Side-chain substitutions in a nanobody against a polyketide cyclase

The target is a polyketide cyclase from Bacillota: MVSVSTFAEFDCDIKYVWQAVTSLTDYSWRSGIKNIIIGKDNKQFDEHTKDGFVTHFKITKFKPYDFYEFDMENDNLTGRWKGKFIFSGGRTFVEFTEEASAKKFYIKPFLKAYLKSQQKIYIADLKKKLEKYSHRRNKK

The starting nanobody, numbered sequentially along its chain, is: QVQLVESGGGLVQPGGRLRLSCAASGFTDDDYAIQWYRQSPGTERELVAAIIISSGRMDYGDSVKGRFTISRDNAKTTVYLEMNSLKPEDTATYYCSAFAEMRRYWGRGTQVTVSS

Modelled complex:
Amino acid sequence: MVSVSTFAEFDCDIKYVWQAVTSLTDYSWRSGIKNIIIGKDNKQFDEHTKDGFVTHFKITKFKPYDFYEFDMENDNLTGRWKGKFIFSGGRTFVEFTEEASAKKFYIKPFLKAYLKSQQKIYIADLKKKLEKYSHRRNKK
Amino acid sequence: QVQLVESGGGLVQPGGRLRLSCAASGFTDDDYAIQWYRQSPGTERELVAAIIISSGRMDYGDSVKGRFTISRDNAKTTVYLEMNSLKPEDTATYYCSAFAEMRRYWGRGTQVTVSS
Repeated sequence: MVSVSTFAEFDCDIKYVWQAVTSLTDYSWRSGIKNIIIGKDNKQFDEHTKDGFVTHFKITKFKPYDFYEFDMENDNLTGRWKGKFIFSGGRTFVEFTEEASAKKFYIKPFLKAYLKSQQKIYIADLKKKLEKYSHRRNKK
Repeated sequence: QVQLVESGGGLVQPGGRLRLSCAASGFTDDDYAIQWYRQSPGTERELVAAIIISSGRMDYGDSVKGRFTISRDNAKTTVYLEMNSLKPEDTATYYCSAFAEMRRYWGRGTQVTVSS
């Protein structure tokens, strides 16, 4: 099992961060995602990447503006993603943690670097998505 | 582009031997792994053997340990599966697979039939 965490802060209200992260329909801002197919009970969804991978997700915790958790599974890995959200001093802080296990031994050497790279891309995309909600204005 | 070309399949009697080859091209370095999978009609693909090209680390499915050997040539462009003491239950299509950067590539497969 490998675990990868990242911290980020956003100069905006927590509602915008929460909506961006948890939306299953507003995902065009995410690099590499082709579409998301929502399951029957709204607790399951599949992400289809532009390069043809499908990952199955099941939401396990959903506490608005506080905590979001889901399990994930595809041909290569099983895992869990956790998001913690805190609003303080006019800014939103997040901690995103991904825990995953490779399904085969030959996958293991590639897993941690892959997760780190995907988290970096996700945070960069999320920052770009939320720029328009920034509290600060340039007063020069 | 990544290409995987299998060869060496055929018909063999129980107790016989075969050597499968997988010629791998299109990788820019040795940061990948090669696997042999096999599949019989009506079943899922089964991992037979795998090797991590950079380190040479290898492992085998339980049903073939002690009978099959995976290896690579010195240039690290061809991976072999040496199959000894073949049994009727080893009859399958054998696929070469490559894994790099969490992506998978498949060859077309080669048939191995073990029959008296």

Every structure and binding outcome here comes from computation, and none has been measured.

The first candidate combines Y32R in CDR1 with R104K in CDR3. Basically, the pair pushes predicted binding downward. Position 32 grazes the target's Phe110 with either side chain. The binder's new Lys104 still hydrogen-bonds to the target's Tyr106 but no longer rests against it, and the binder's Met102 loses the target's Phe110 and Leu111. Either substitution could be responsible, and neither is kept.

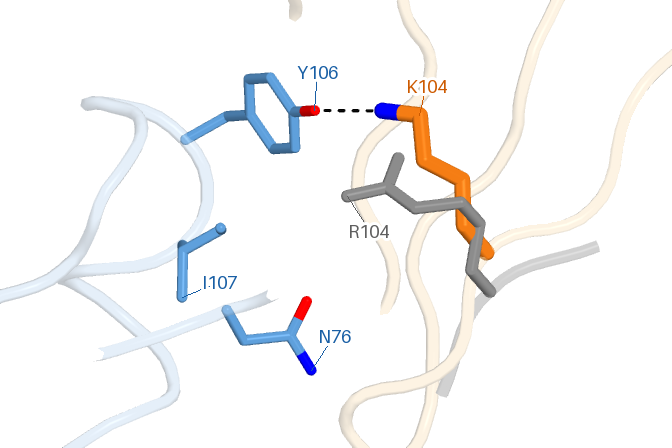
R104K beside the target's Asn76, Tyr106 and Ile107, with the old side chain gray, the new one orange and target residues blue. In every panel, a dashed line is a polar contact in that particular model; the text goes by what most predictions agree on, which may be fewer bonds.

Should D29N in CDR1 and A100Y in CDR3 be made together, recognition of the target is expected to improve. Neither new side chain touches the target steadily, and the binder's Met102 and Arg104 even give up some packing, so the contacts do not explain the gain. Both substitutions enter the working design.

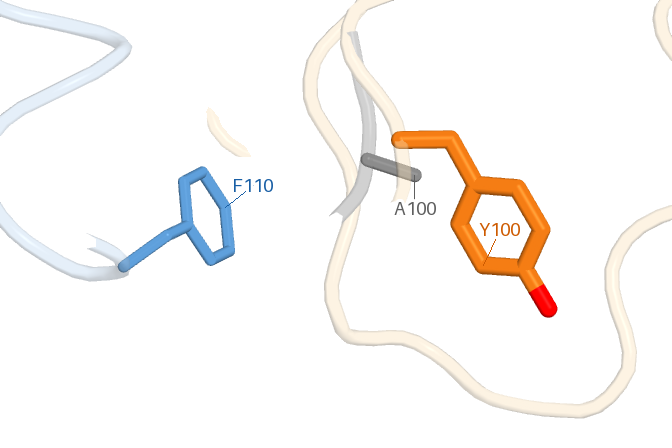
A100Y near the target's Phe110.

In terms of predicted binding, D59E in CDR2 with M102T in CDR3 is a long step backward from the working design. The binder's Asp59 lies against the target's Phe105, while Met102 reaches the target's Ile107 and Tyr114 and hydrogen-bonds through its backbone to Asn76. The candidate has no reliable placement. Threonine may be too short for this patch, though D59E could also be at fault.

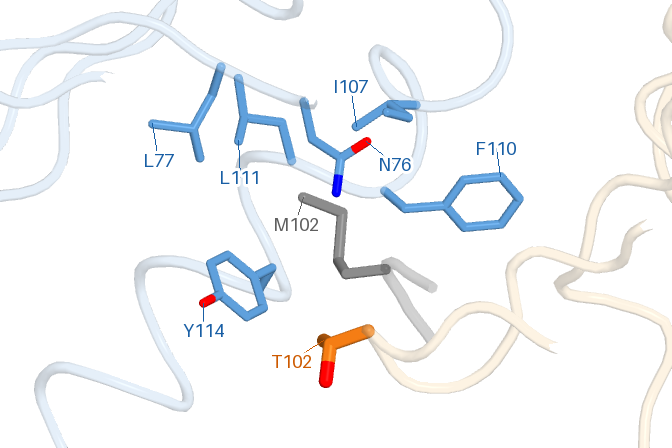
M102T with the target's Asn76, Ile107, Tyr114 and their neighbors.

Computed affinity after I52A in CDR2 stands far below that of the working design. The binder's Ile52 nestles against the target's Phe105, Tyr106 and Pro109, and with alanine the model cannot settle on a binding arrangement. A lone methyl group probably leaves too much of this hydrophobic surface uncovered.

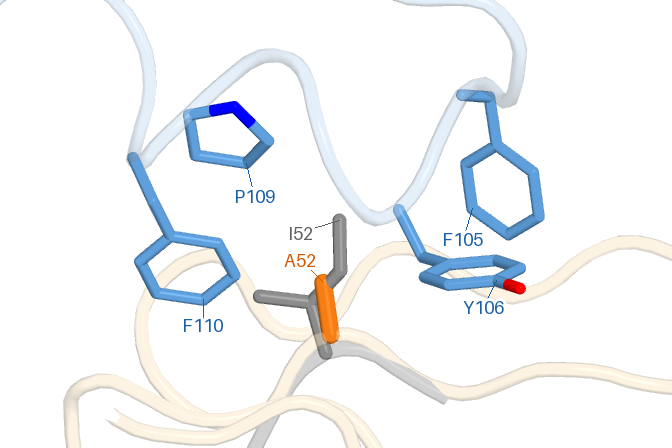
I52A laid onto the earlier pose, with the target's Phe105, Tyr106, Pro109 and Phe110.

Placing Y32E in the binder's CDR1 greatly weakens predicted binding. Tyrosine and glutamate both merely skim the target's Phe110, and the binder's Arg104 regains packing with the target's Tyr106, so the contacts offer no explanation. Tyr32 stays.

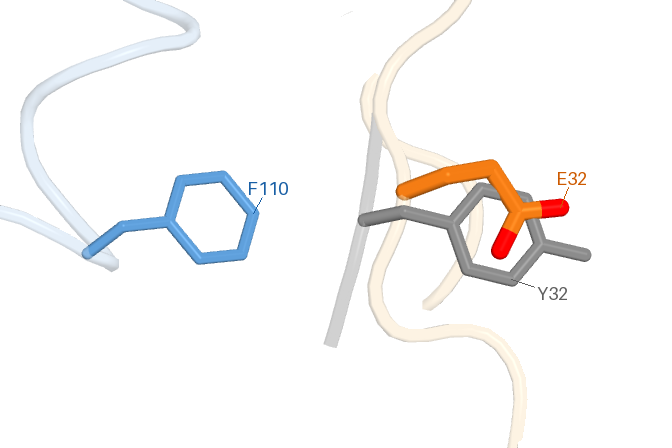
Y32E near the target's Phe110.

Basically, M102F in CDR3 pushes modelled binding upward. Where methionine touches the target's Ile107 and Tyr114, phenylalanine also lies against Asn76, Leu77, Phe110 and Leu111, although the backbone hydrogen bond to Asn76 drops away. A broad, rigid ring seems to fill this largely hydrophobic patch better than a slender chain. Phe102 joins the working design.

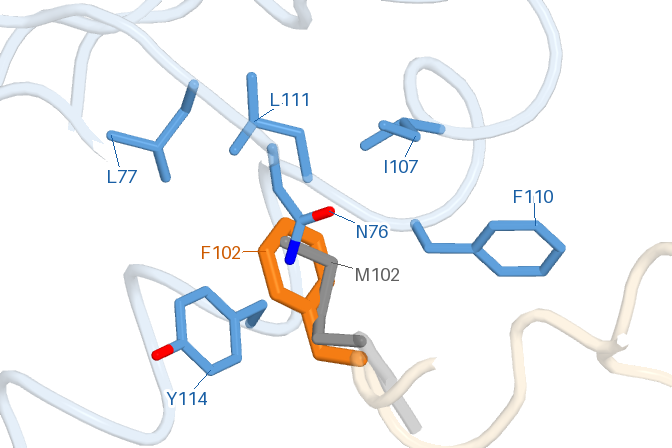
M102F among the target's Asn76, Leu77, Ile107, Phe110, Leu111 and Tyr114.

Should F99L be made in CDR3, predicted recognition of the target deteriorates sharply. The binder's Phe99 spans the target's Asn76, Tyr106, Ile107 and Phe110, whereas the leucine candidate cannot be placed with confidence. Hydrophobicity alone appears insufficient, and the ring's size and flat face probably matter.

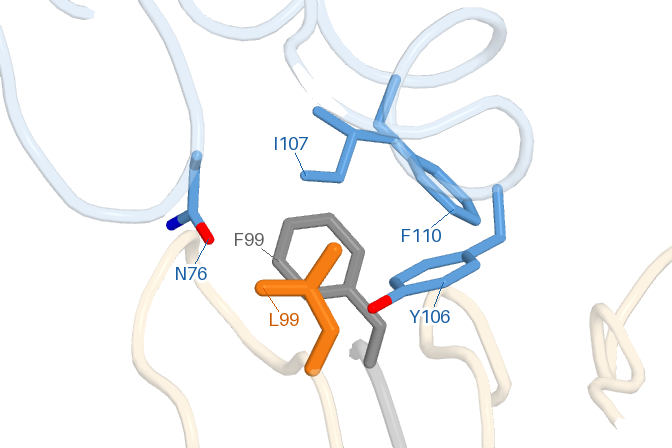
F99L with the target's Asn76, Tyr106, Ile107 and Phe110.

In terms of expected binding, Q35F in CDR1 is a major retreat from the working design. The binder's Gln35 sits against the target's Tyr106, and phenylalanine leaves the complex without a dependable arrangement. A bulky ring may crowd that tyrosine, which binder side chains already surround.

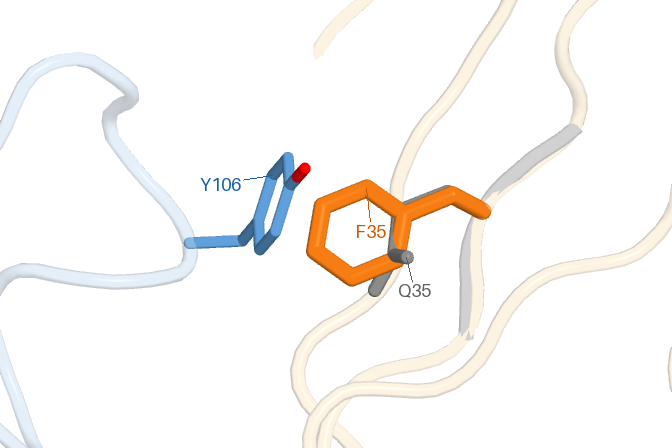
Q35F laid onto the earlier pose, beside the target's Tyr106.

Predicted affinity after F102L falls well short of the working design's. Of the broad patch that the binder's Phe102 covers, leucine retains only the target's Tyr114. It is still hydrophobic, but presumably lacks the reach of phenylalanine or the original methionine.

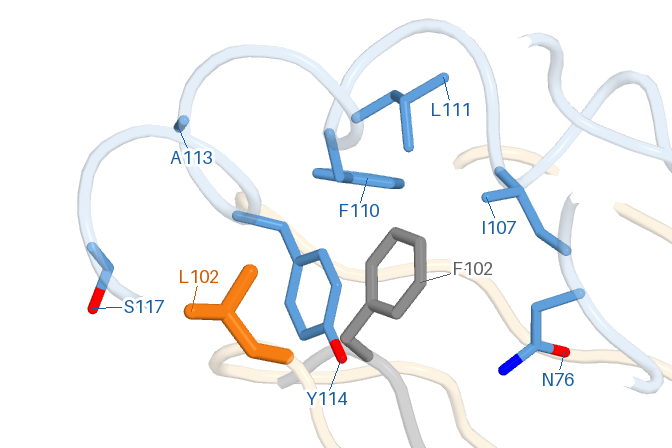
F102L with the target's Ile107, Phe110, Leu111, Tyr114 and nearby residues.

Introducing D31N in CDR1 along with F102N severely weakens computed binding. Position 31 brushes the target's Phe110 before and after. The binder's Asn102 touches and hydrogen-bonds to the target's Tyr114 but abandons the rest of the patch. The new bond probably cannot repay the lost hydrophobic contact, though D31N's share is unknown.

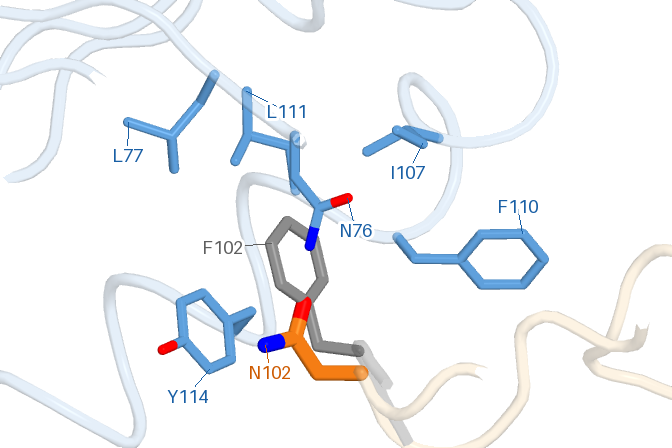
F102N with the target's Tyr114 and neighbors including Ile107, Phe110 and Leu111.

Basically, I52R drives predicted binding steeply downward. Arginine keeps isoleucine's contact with the target's Pro109 and adds Phe110, but lets go of Phe105 and Tyr106. Elsewhere, the binder's Phe102 gains a backbone hydrogen bond to the target's Asn76, and its Arg103 meets the target's Asp51. These additions apparently cannot replace a compact hydrophobic side chain against the aromatic pair.

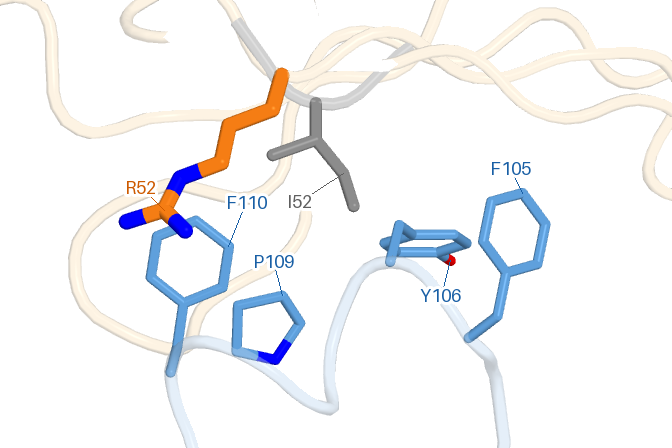
I52R with the target's Phe105, Tyr106, Pro109 and Phe110.

Should F99L and F102G be combined, modelled recognition deteriorates greatly. The binder's Leu99 holds only the target's Ile107 and Phe110, and Gly102 trades all the ring's packing for a backbone hydrogen bond to the target's Ser117. The nanobody shifts, making new contacts with the target's Phe53 and Val54 while its framework Tyr37 loses the hydrogen bond to the target's Tyr106. The rings may help fix its orientation.

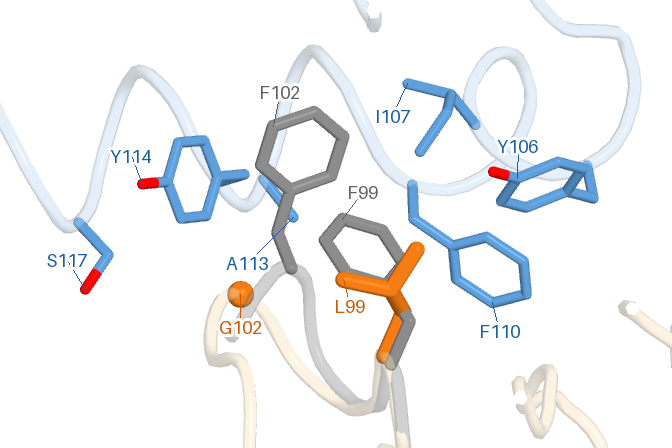
F99L and F102G, with the old binder laid onto the new pose, near the target's Ile107, Phe110, Tyr114 and Ser117.

In terms of predicted binding, F99Y with F102L lands far behind the working design. The binder's Tyr99 keeps the target's Tyr106 and Phe110 but loses Asn76 and Ile107, and Leu102 again touches only Tyr114. The binder's Arg104 loses a hydrogen bond to the target's Asn76 and approaches the like-charged Lys104 of the target. Since F102L is very costly alone, tyrosine at 99 cannot be judged separately.

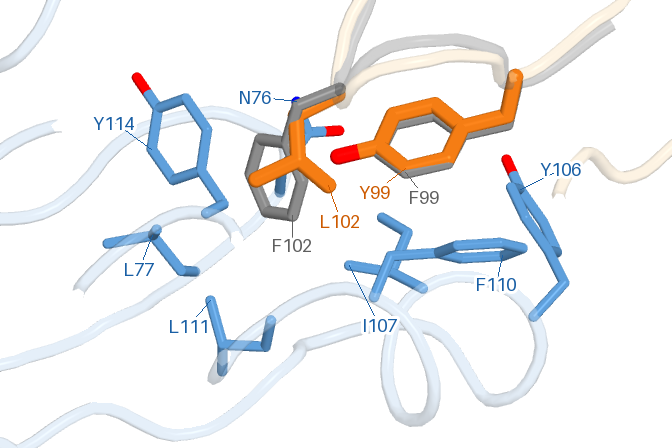
F99Y and F102L with target residues including Asn76, Tyr106, Ile107, Phe110 and Tyr114.

Expected affinity after D31K and I52V stands about level with that of the working design. The binder's Lys31 leans on the target's Phe110, which aspartate only grazes. Val52 gives up the target's Pro109 but keeps Phe105 and Tyr106, suggesting that these are the contacts that count, although Lys31 could be offsetting a loss. Neither substitution is adopted.

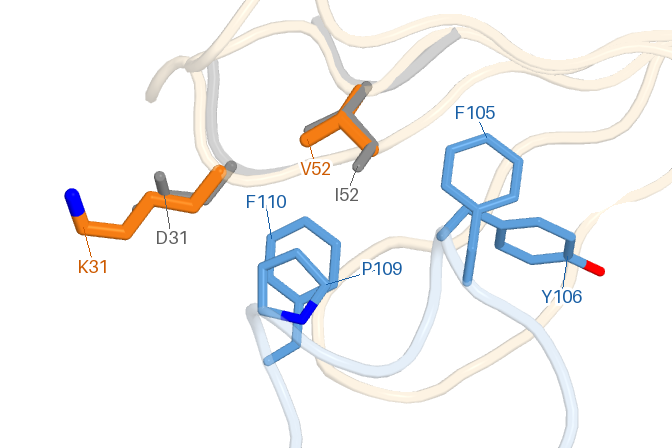
D31K and I52V with the target's Phe105, Tyr106, Pro109 and Phe110.

Pairing A50R in CDR2 with F102G greatly weakens predicted binding. No trustworthy complex emerges. The binder's small Ala50 fits against the target's Phe105 and Tyr106, where arginine may be too large, while glycine removes the ring that covers the patch from Leu77 to Tyr114. The two effects cannot be separated.

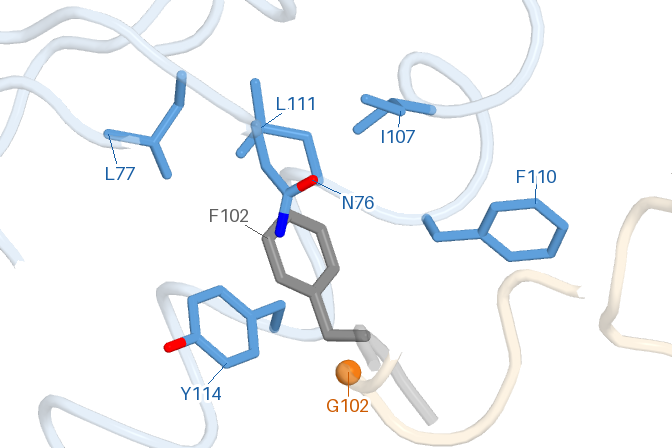
F102G laid onto the earlier pose, with the target's Leu77, Ile107, Phe110, Tyr114 and their neighbors.

Basically, F102Y sends computed binding a long way down. Tyrosine preserves phenylalanine's contacts except the one with the target's Leu77. That modest difference hardly accounts for the drop, but the added hydroxyl may be awkward to fit, or costly to strip of water, in such hydrophobic surroundings.

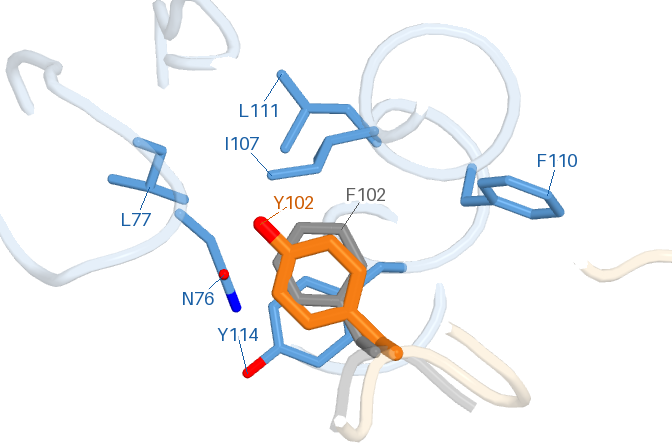
F102Y among the target's Asn76, Leu77, Ile107, Phe110, Leu111 and Tyr114.

Should I34M in CDR1 and E101K in CDR3 be made together, recognition is predicted to improve. Neither position contacts the target steadily, before or after, but the binder's Phe102 gains a backbone hydrogen bond to the target's Asn76. The effect may be indirect, perhaps through the shape of CDR3, and cannot be assigned to either substitution. Both are kept.

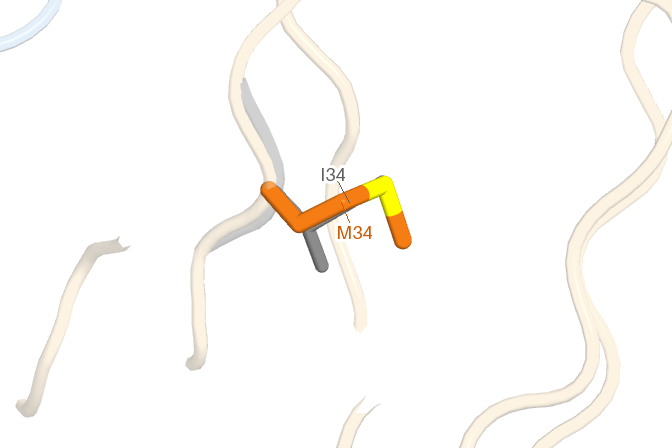
I34M, with no target residue close enough to be drawn.

The best design overall carries D29N, I34M, A100Y, E101K and M102F. Its interface is confidently modelled, and its predicted binding is far better than the start's.

Its sequence is: QVQLVESGGGLVQPGGRLRLSCAASGFTNDDYAMQWYRQSPGTERELVAAIIISSGRMDYGDSVKGRFTISRDNAKTTVYLEMNSLKPEDTATYYCSAFYKFRRYWGRGTQVTVSS

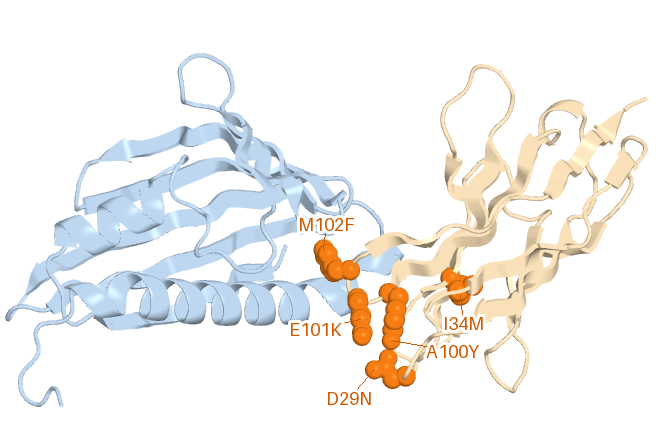
The final complex, with the target pale blue, the binder pale orange and side chains that differ from the start as orange spheres.

The predictions favor a binder that encloses the target's helical Phe105 and Tyr106 and covers the hydrophobic surface beside them. On the binder, Ala33, Gln35, Leu47 and Ala50 surround that tyrosine, Tyr37 and Arg104 hydrogen-bond to it, and Arg57 and Asp59 flank the phenylalanine. Position 52 does best with a branched hydrophobic side chain: isoleucine, or possibly valine. Phenylalanine is favored at 99, against the target's Tyr106, Ile107 and Phe110, and at 102, where it extends to Leu77, Leu111 and Tyr114. Polar contacts complete the modelled interface, with the binder's Arg103 forming a salt bridge to the target's Asp51, and its Arg104 and the backbone of Phe102 bonding to the target's Asn76.

The predictions disfavor alanine or arginine at binder position 52, leucine at 99, a bulky ring at 35 and glutamate at 32. At 102, even leucine and tyrosine fare badly, as does every candidate with a small or polar residue there. Substitutions without steady target contact can also help in the model, though here they do so only in pairs whose individual effects remain unknown.